# Minibinder mutations at the surface of an NTF2 family protein

The site considered here asks a binder to cover aromatic side chains, fit against a helix rich in small residues, and accommodate nearby carboxylates, which are costly to bury without a polar partner. It belongs to a nuclear transport factor 2 (NTF2) family protein from Actinomycetes, and the binder is a helical miniprotein of 78 residues. Nothing here has been assayed: all structures and effects on binding are model predictions.

Target sequence: MITVDNTLAERIRSLFAAVDNRDTAALAELFDDNITFRFGSADPIDGKEAVLSTSEAFLGSLAGIRHEIENLWQVDTDRVVVTMTVHYDRTDGGKVSLPCVNTFRIRDNHITEYQIYMDVNPVFA

Starting binder: SRRRVIKAVVRFLRQMFPPAYPVLKKRADEVKAANGGKDASDDELVNKVLDGLSPEERKVAFPGGPSPRSMLKFLVND

Predicted complex (target, then binder):
Amino acid sequence: MITVDNTLAERIRSLFAAVDNRDTAALAELFDDNITFRFGSADPIDGKEAVLSTSEAFLGSLAGIRHEIENLWQVDTDRVVVTMTVHYDRTDGGKVSLPCVNTFRIRDNHITEYQIYMDVNPVFA
Amino acid sequence: SRRRVIKAVVRFLRQMFPPAYPVLKKRADEVKAANGGKDASDDELVNKVLDGLSPEERKVAFPGGPSPRSMLKFLVND
């Protein structure tokens, strides 16, 4: 069993806070220059600038987002799995809450891999 | 490069928003072609796309979900 590294946990909590606040500067500080990102079944996106721009496009489509962390598990020295409920505010005033899992790789205090597993379609239905 | 970044975002939008993407892409291409390479701000081009959408196109592109502006910023530069 791997004990959770508080530094890694803090970085991950900071990631969700940055996303919830749409804090691009904070995201840029958390991401490795060569980060790989994947959302659901979409193709991977490589590189910090591309990932930040993709985040801008997606989050800009929502009136709001908030991550409610349920579990944070460190499954290797540099890998974390997070389960959560994500609360979405639609631009039409609708609200949707969905289960989600994120997986991360963190090297030298920067996120190098970030994958989101969820069915986001109910947000846009 | 900036071109590579825009291509990555556009590919993501195509995969995440299959009904909206064809509508918005077509209009973005038409607005870009009509502009003829003249200087224009992103907001100016985005507004031209939005103003040109029919009510039916709006329903396909914005079924109560995504704001079109954030996506259109990338499509008008594709």

Binder helix 1 lies across target F39, A42, D43 and I45 and the target helix carrying E49, A50, S53 and T54. Just beyond it, binder F17 reaches target F58 and F124. The binder loop spanning P63 to S67 meets target S61, R90, T91 and F124, and binder helix 5 covers target S53, A57 and G60. Each variant is made from, and compared with, the working design, meaning the best design up to that point.

## The loop and the two contacting helices

The variant combining R11Q in helix 1 with G64L in the loop is predicted to be harmful. Neutral glutamine gives up the arginine's salt bridge to target D43. Leucine reaches target L62, V123 and F124 and pairs its backbone with target A63, but the loop's earlier hydrogen bonds to target R90, T91 and S61 disappear, as does the contact of binder P66 with target F124. Either mutation could be responsible.

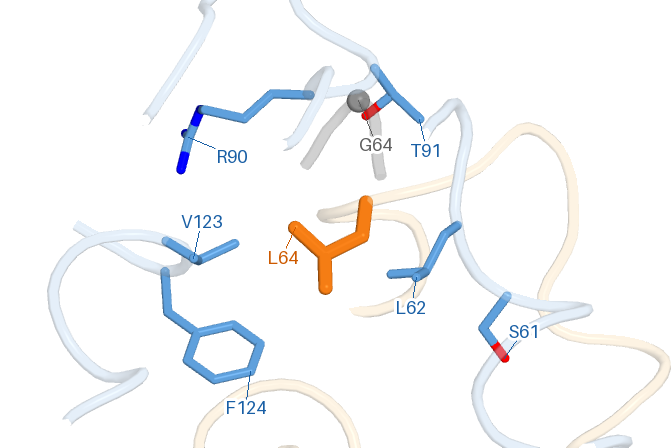
G64L near target S61, L62, R90, T91, V123 and F124, with the old binder laid onto the new pose (old side chain gray, new orange, target residues blue). Only one of the repeated predictions is pictured each time, with dashes for its possible hydrogen bonds; the text goes by what most predictions agree on, which may be fewer bonds.

For V5E and A8S in helix 1, together with P18A and P22K in helix 2, the predicted effect is negative. Binder V5 rests against target E49 and A50. Glutamate keeps those contacts and hydrogen-bonds to target S53, but brings its charge close to that of E49. Repulsion is a plausible cause, since binder position 8 only grazes the target and positions 18 and 22 make no lasting contact.

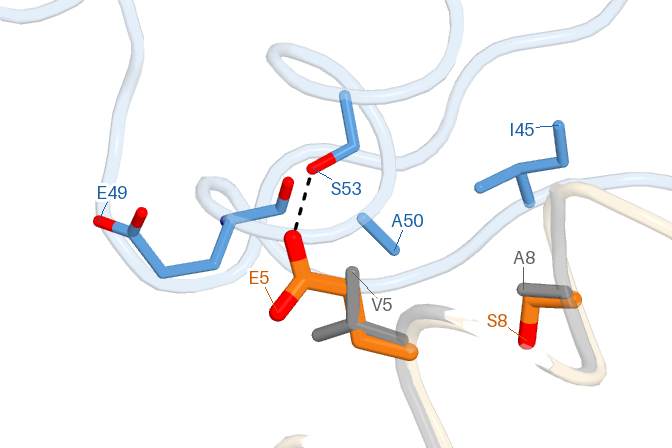
V5E and A8S beside target I45, E49, A50 and S53.

The loop mutations F17E and P63V are together predicted to be very harmful, and the binder can no longer be placed reliably. Beforehand, binder F17 lies against target F58 and F124, and the backbone of binder P63 bonds to target R90. A carboxylate probably suits that aromatic patch poorly, although losing proline's rigidity may also matter.

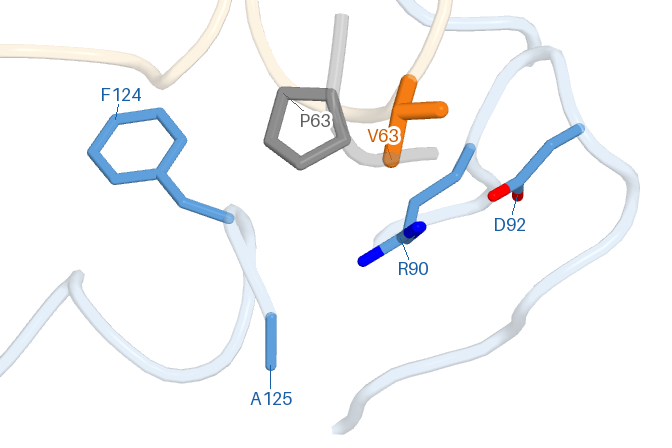
P63V with target R90, D92, F124 and A125.

On its own, F74S in helix 5 has a strongly negative predicted effect. The phenylalanine covers target S53 and A57, and with serine no dependable binding arrangement emerges. Small target residues leave a shallow surface that seems to need a broad side chain from the binder.

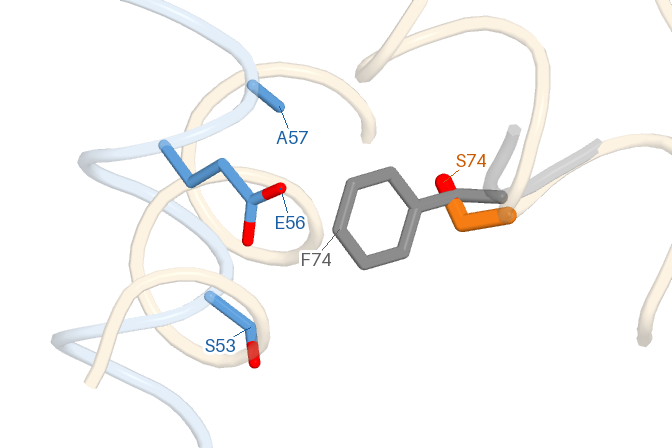
F74S laid onto the earlier design's pose, beside target S53, E56 and A57.

Pairing M71W with F74Y, both in helix 5, is predicted to be helpful. Where methionine has no consistent partner, tryptophan reaches target A57 and F58. Tyrosine preserves the ring contact with target S53 and A57 and adds a hydrogen bond to target E56. Wider nonpolar coverage and the new polar contact may both contribute, and both mutations enter the working design.

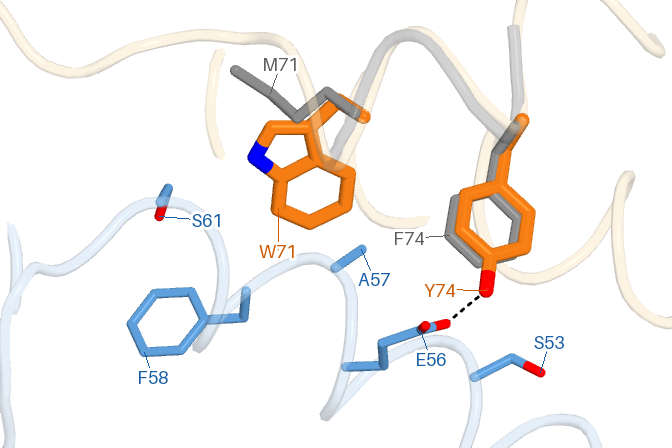
M71W and F74Y with target S53, E56, A57, F58 and S61.

## Helix 1 around target F39 and D43

F12I, in helix 1, is predicted to be very harmful. The phenylalanine spans target F39, A42, I45 and T54, whereas isoleucine retains only I45 and T54. Binder V9 also loses touch with target T54, and a new hydrogen bond from binder R11 to the target D43 backbone does not compensate. Hydrophobicity alone appears insufficient without the ring's reach and flat shape.

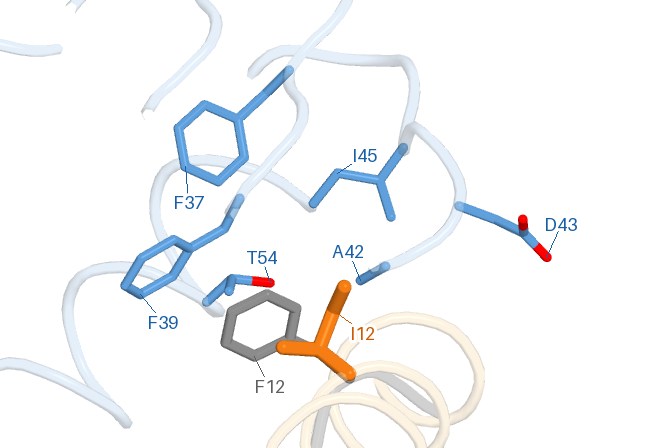
F12I among target F37, F39, A42, D43, I45 and T54.

One helical turn along, Q15K has a strongly negative predicted effect. Glutamine hydrogen-bonds to both the backbone and the side chain of target D43, while lysine merely leans on target A42 and forms no salt bridge. Contacts of binder V9 with target T54 and binder F17 with target F58 also lapse. A complementary charge is apparently no substitute for an amide, which can both donate and accept hydrogen bonds.

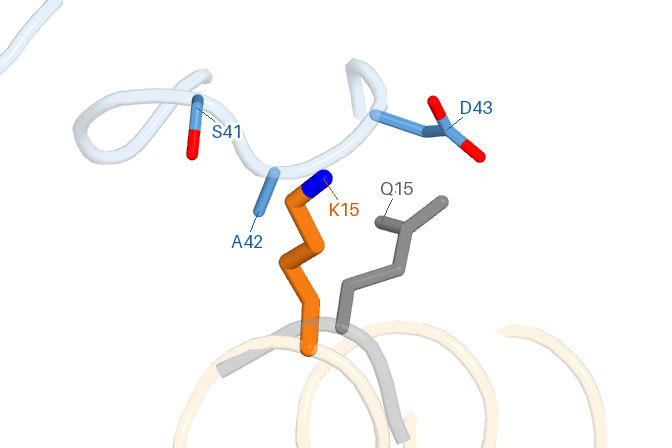
Q15K beside target S41, A42 and D43.

With R11H and F17W, the predicted effect is negative. The shorter, mostly neutral histidine replaces the salt bridge to target D43 with a hydrogen bond, and binder Q15 loses its bond to that carboxylate. Tryptophan, despite its size, keeps target F124 but not F58. Polar and aromatic contacts thus recede together, and their costs cannot be separated.

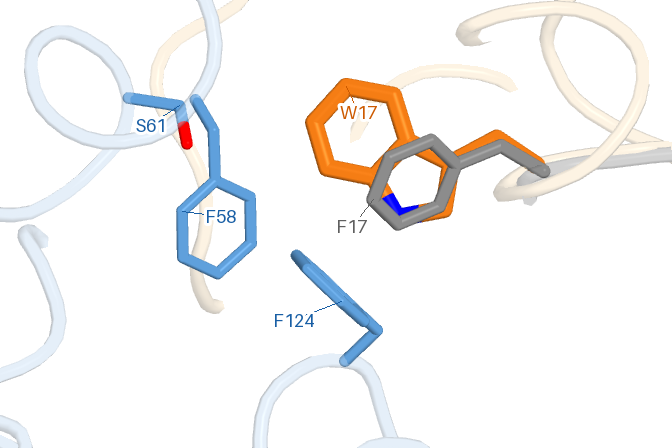
F17W with target F58, S61 and F124.

## The loop and helix faces around target F58 and F124

K25R in helix 2, combined with P63K in the loop, is predicted to be harmful. Binder position 25 has no stable target contact with either side chain. Binder P63 only brushes target R90, F124 and A125, and lysine brushes F124 alone. Elsewhere, binder V9 parts from target T54 and binder W71 from target F58, but contacts at the mutated positions do not explain the result.

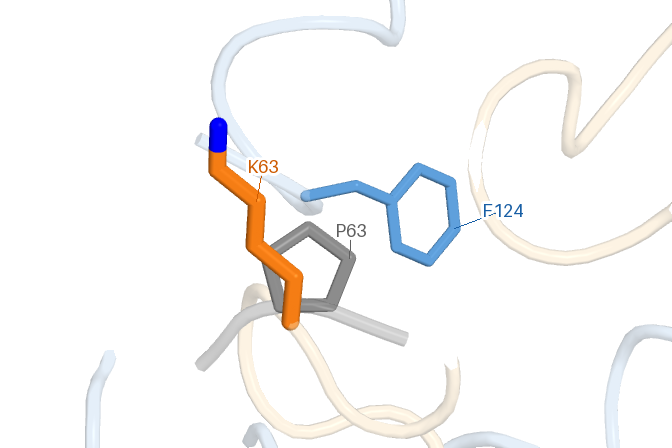
P63K near target F124.

The predicted effect of Q15Y in helix 1 plus S70V in helix 5 is negative. Tyrosine contacts target F39, S41 and A42, exchanging the hydrogen bonds to target D43 for bonds to S41. Valine stays against target A57 but lacks the serine's bond to that backbone and its contact with target G60. Target F58 now meets binder M16 instead of F17. The new contacts seem not to repay the lost ones.

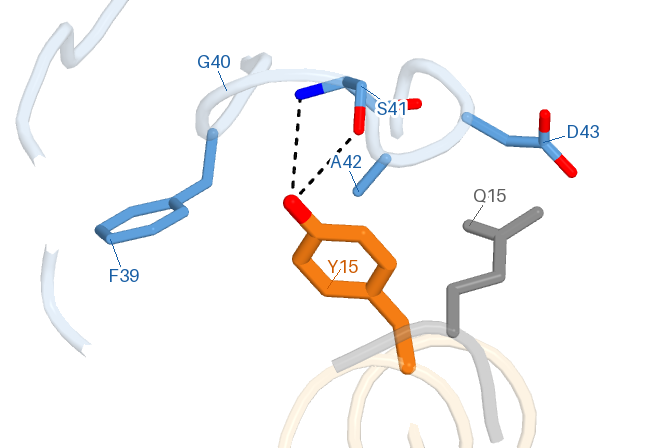
Q15Y alongside target F39, G40, S41, A42 and D43.

A variant carrying V5M, Q15W, P63M and S70T is predicted to be very harmful. Like tyrosine, tryptophan bonds to target S41 and abandons D43. Threonine touches target E56 and G60 but leaves A57. Binder M5 adds contact with target S53, while binder M63 finds no regular partner. Binder G65 loses its bond to target T91, and binder F17 and W71 yield target F58 to M16, suggesting a disturbance spread across the interface.

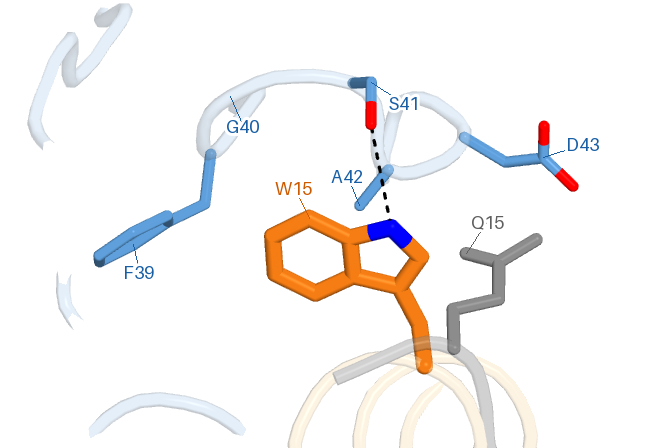
Q15W with target F39, G40, S41, A42 and D43.

Combining F12H with the loop mutations P63D, G65N and S67P gives a strongly negative predicted effect. No trustworthy complex is obtained, so the new contacts are unknown. Histidine puts a polar ring at the position that faced target F39 and I45. Removing binder G65, whose backbone bonds to target T91, and relocating a proline could also reshape the loop.

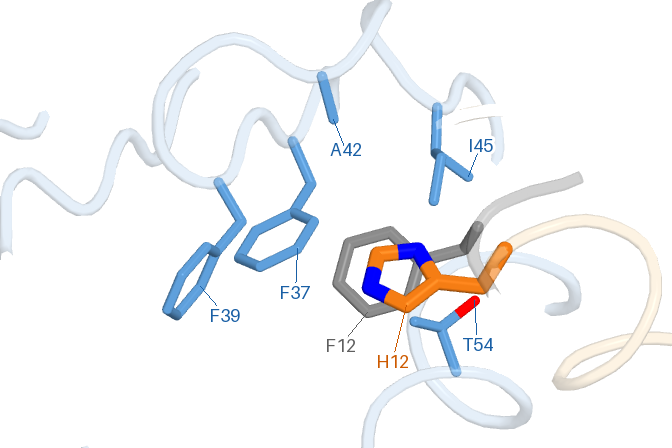
F12H with target F37, F39, A42, I45 and T54.

The single loop mutation P66M is predicted to be helpful. Proline touches target F124, whereas methionine spans target S61 and F124. Binder G64 gains a backbone hydrogen bond with target F124 and binder S67 settles against target S61, although binder F17 loses target F58. A longer side chain and a freer backbone may let the loop fit more closely. M66 joins W71 and Y74 in the working design.

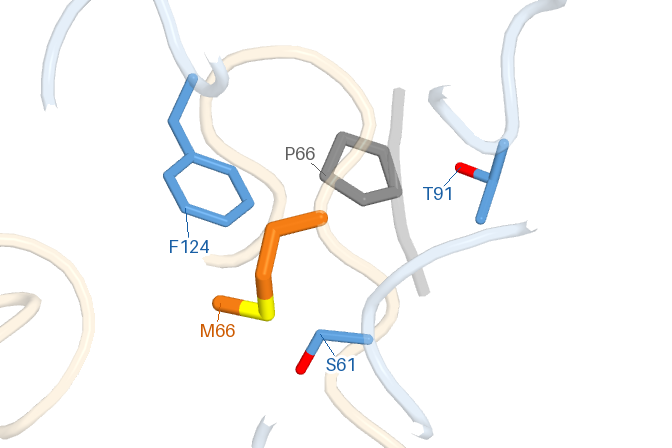
P66M beside target S61, T91 and F124.

Q15H together with F17G is predicted to be very harmful. Histidine sits against target S41 and A42 without bonding to D43, and glycine has no side chain to offer target F124. Binder W71 also loses target A57 and F58, and binder S67 loses target S61. Binder L13 and M16 pick up target A57 and F124, respectively, but appear to be inadequate replacements.

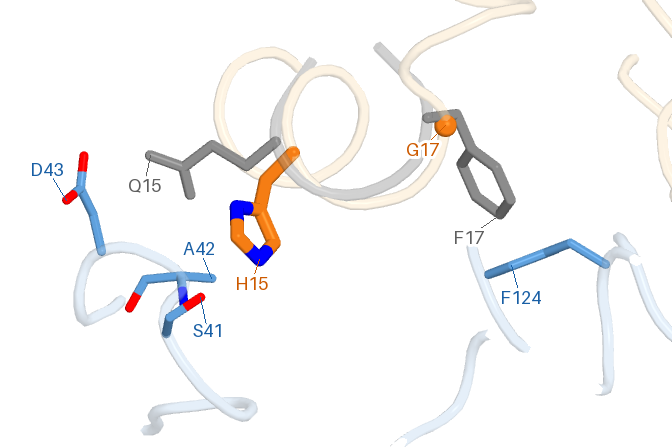
Q15H and F17G with target S41, A42, D43 and F124.

## The target A57 and D43 patches

For P22R, P63K, M66F and S70A together, the predicted effect is positive. Phenylalanine keeps the methionine's contacts with target S61 and F124. Alanine remains against target A57 but gives up contact with target G60 and the serine's hydrogen bond to the A57 backbone, to which binder W71 now bonds. Binder F17 regains target F58 and binder M16 reaches target A42, while binder G64 loses its bond to target F124.

Binder R22 and K63 have little or no target contact, so the gain plausibly arises at positions 66 and 70, though no mutation is isolated. P63K also belongs to an earlier, unfavorable pair, leaving its own effect unresolved. All four mutations are carried forward.

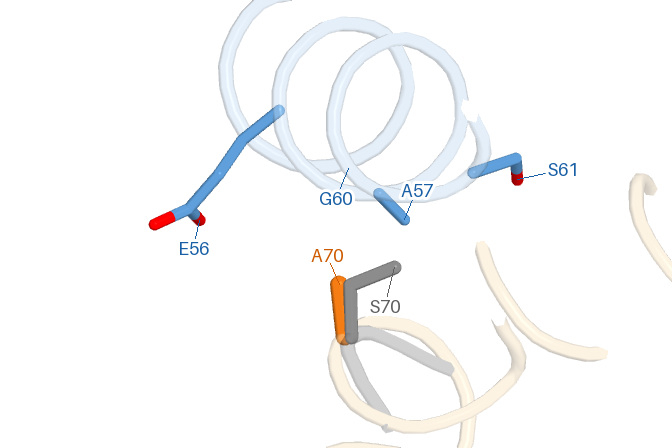
S70A beside target E56, A57, G60 and S61.

Introducing F66M, A70S, W71M and Y74F, all returns to earlier residues, is predicted to be harmful. Serine recovers its bond to the target A57 backbone, and binder M66 keeps the same partners as F66. However, binder M71 forfeits the tryptophan's contacts with target A57, F58 and S61, and binder F74 cannot hydrogen-bond to target E56. This agrees with the earlier predicted benefit of the W71 and Y74 pair, without distinguishing between them.

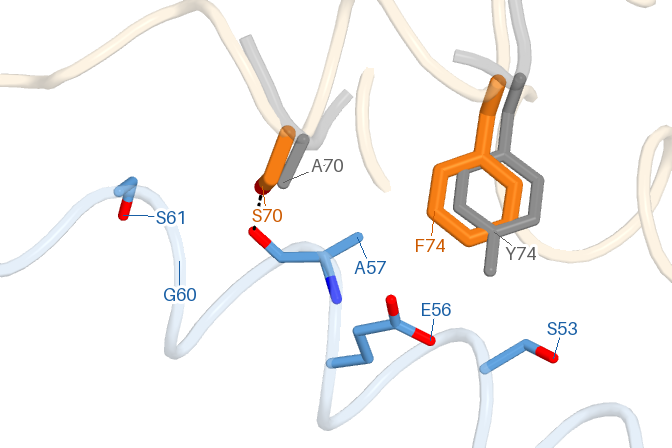
Y74F and A70S with target S53, E56, A57, G60 and S61.

In helix 1, Q15S has a negative predicted effect. Serine still touches target A42 but makes neither of the glutamine's hydrogen bonds to target D43, presumably because it is too short. Every replacement tried at binder position 15 loses these bonds and occurs in a less favorable variant, which points to the amide's geometry as the important feature.

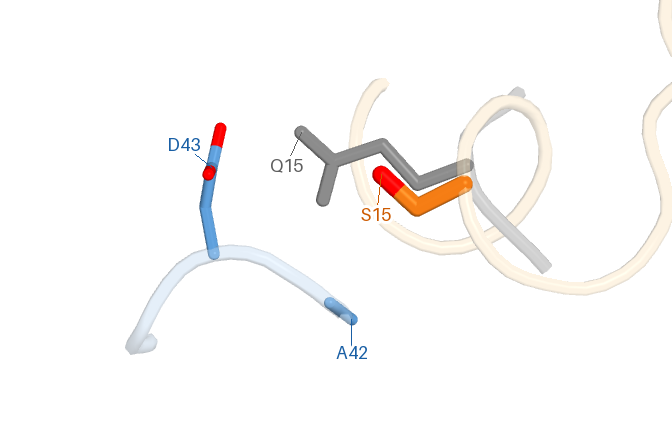
Q15S beside target A42 and D43.

## The interface as a whole

The best design carries P22R, P63K, P66F, S70A, M71W and F74Y relative to the start. Their combined predicted effect is strongly positive, and the interface is modelled with confidence.

Final binder: SRRRVIKAVVRFLRQMFPPAYRVLKKRADEVKAANGGKDASDDELVNKVLDGLSPEERKVAFKGGFSPRAWLKYLVND

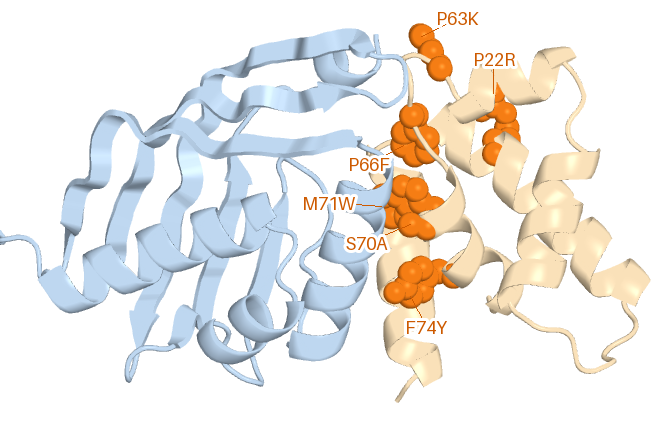
The final complex, with the target pale blue, the binder pale orange and side chains that differ from the start as orange spheres.

On binder helix 1, the predictions favor phenylalanine at position 12, spanning target F39, A42, I45 and T54, and glutamine at position 15, bonded to target D43. Single mutations support both choices. With less direct support, they favor arginine at 11 for the salt bridge to D43, an uncharged residue such as valine at 5 beside target E49, and phenylalanine at 17 against target F58 and F124.

In the binder loop, they favor a large nonpolar side chain, methionine or phenylalanine, at position 66 against target S61 and F124, with glycines retained at 64 and 65, where the backbone bonds to target R90 and T91. On binder helix 5, the preferred combination is a small residue at 70, tryptophan at 71 and an aromatic ring at 74, all gathered around target A57, with tyrosine also reaching target E56.

The predictions most clearly disfavor removing the rings at binder positions 12 and 74 or replacing the amide at 15, even with a positive charge. Acidic residues at 5 or 17 and β-branched residues at 70 also look best avoided, although that inference rests on variants with several mutations.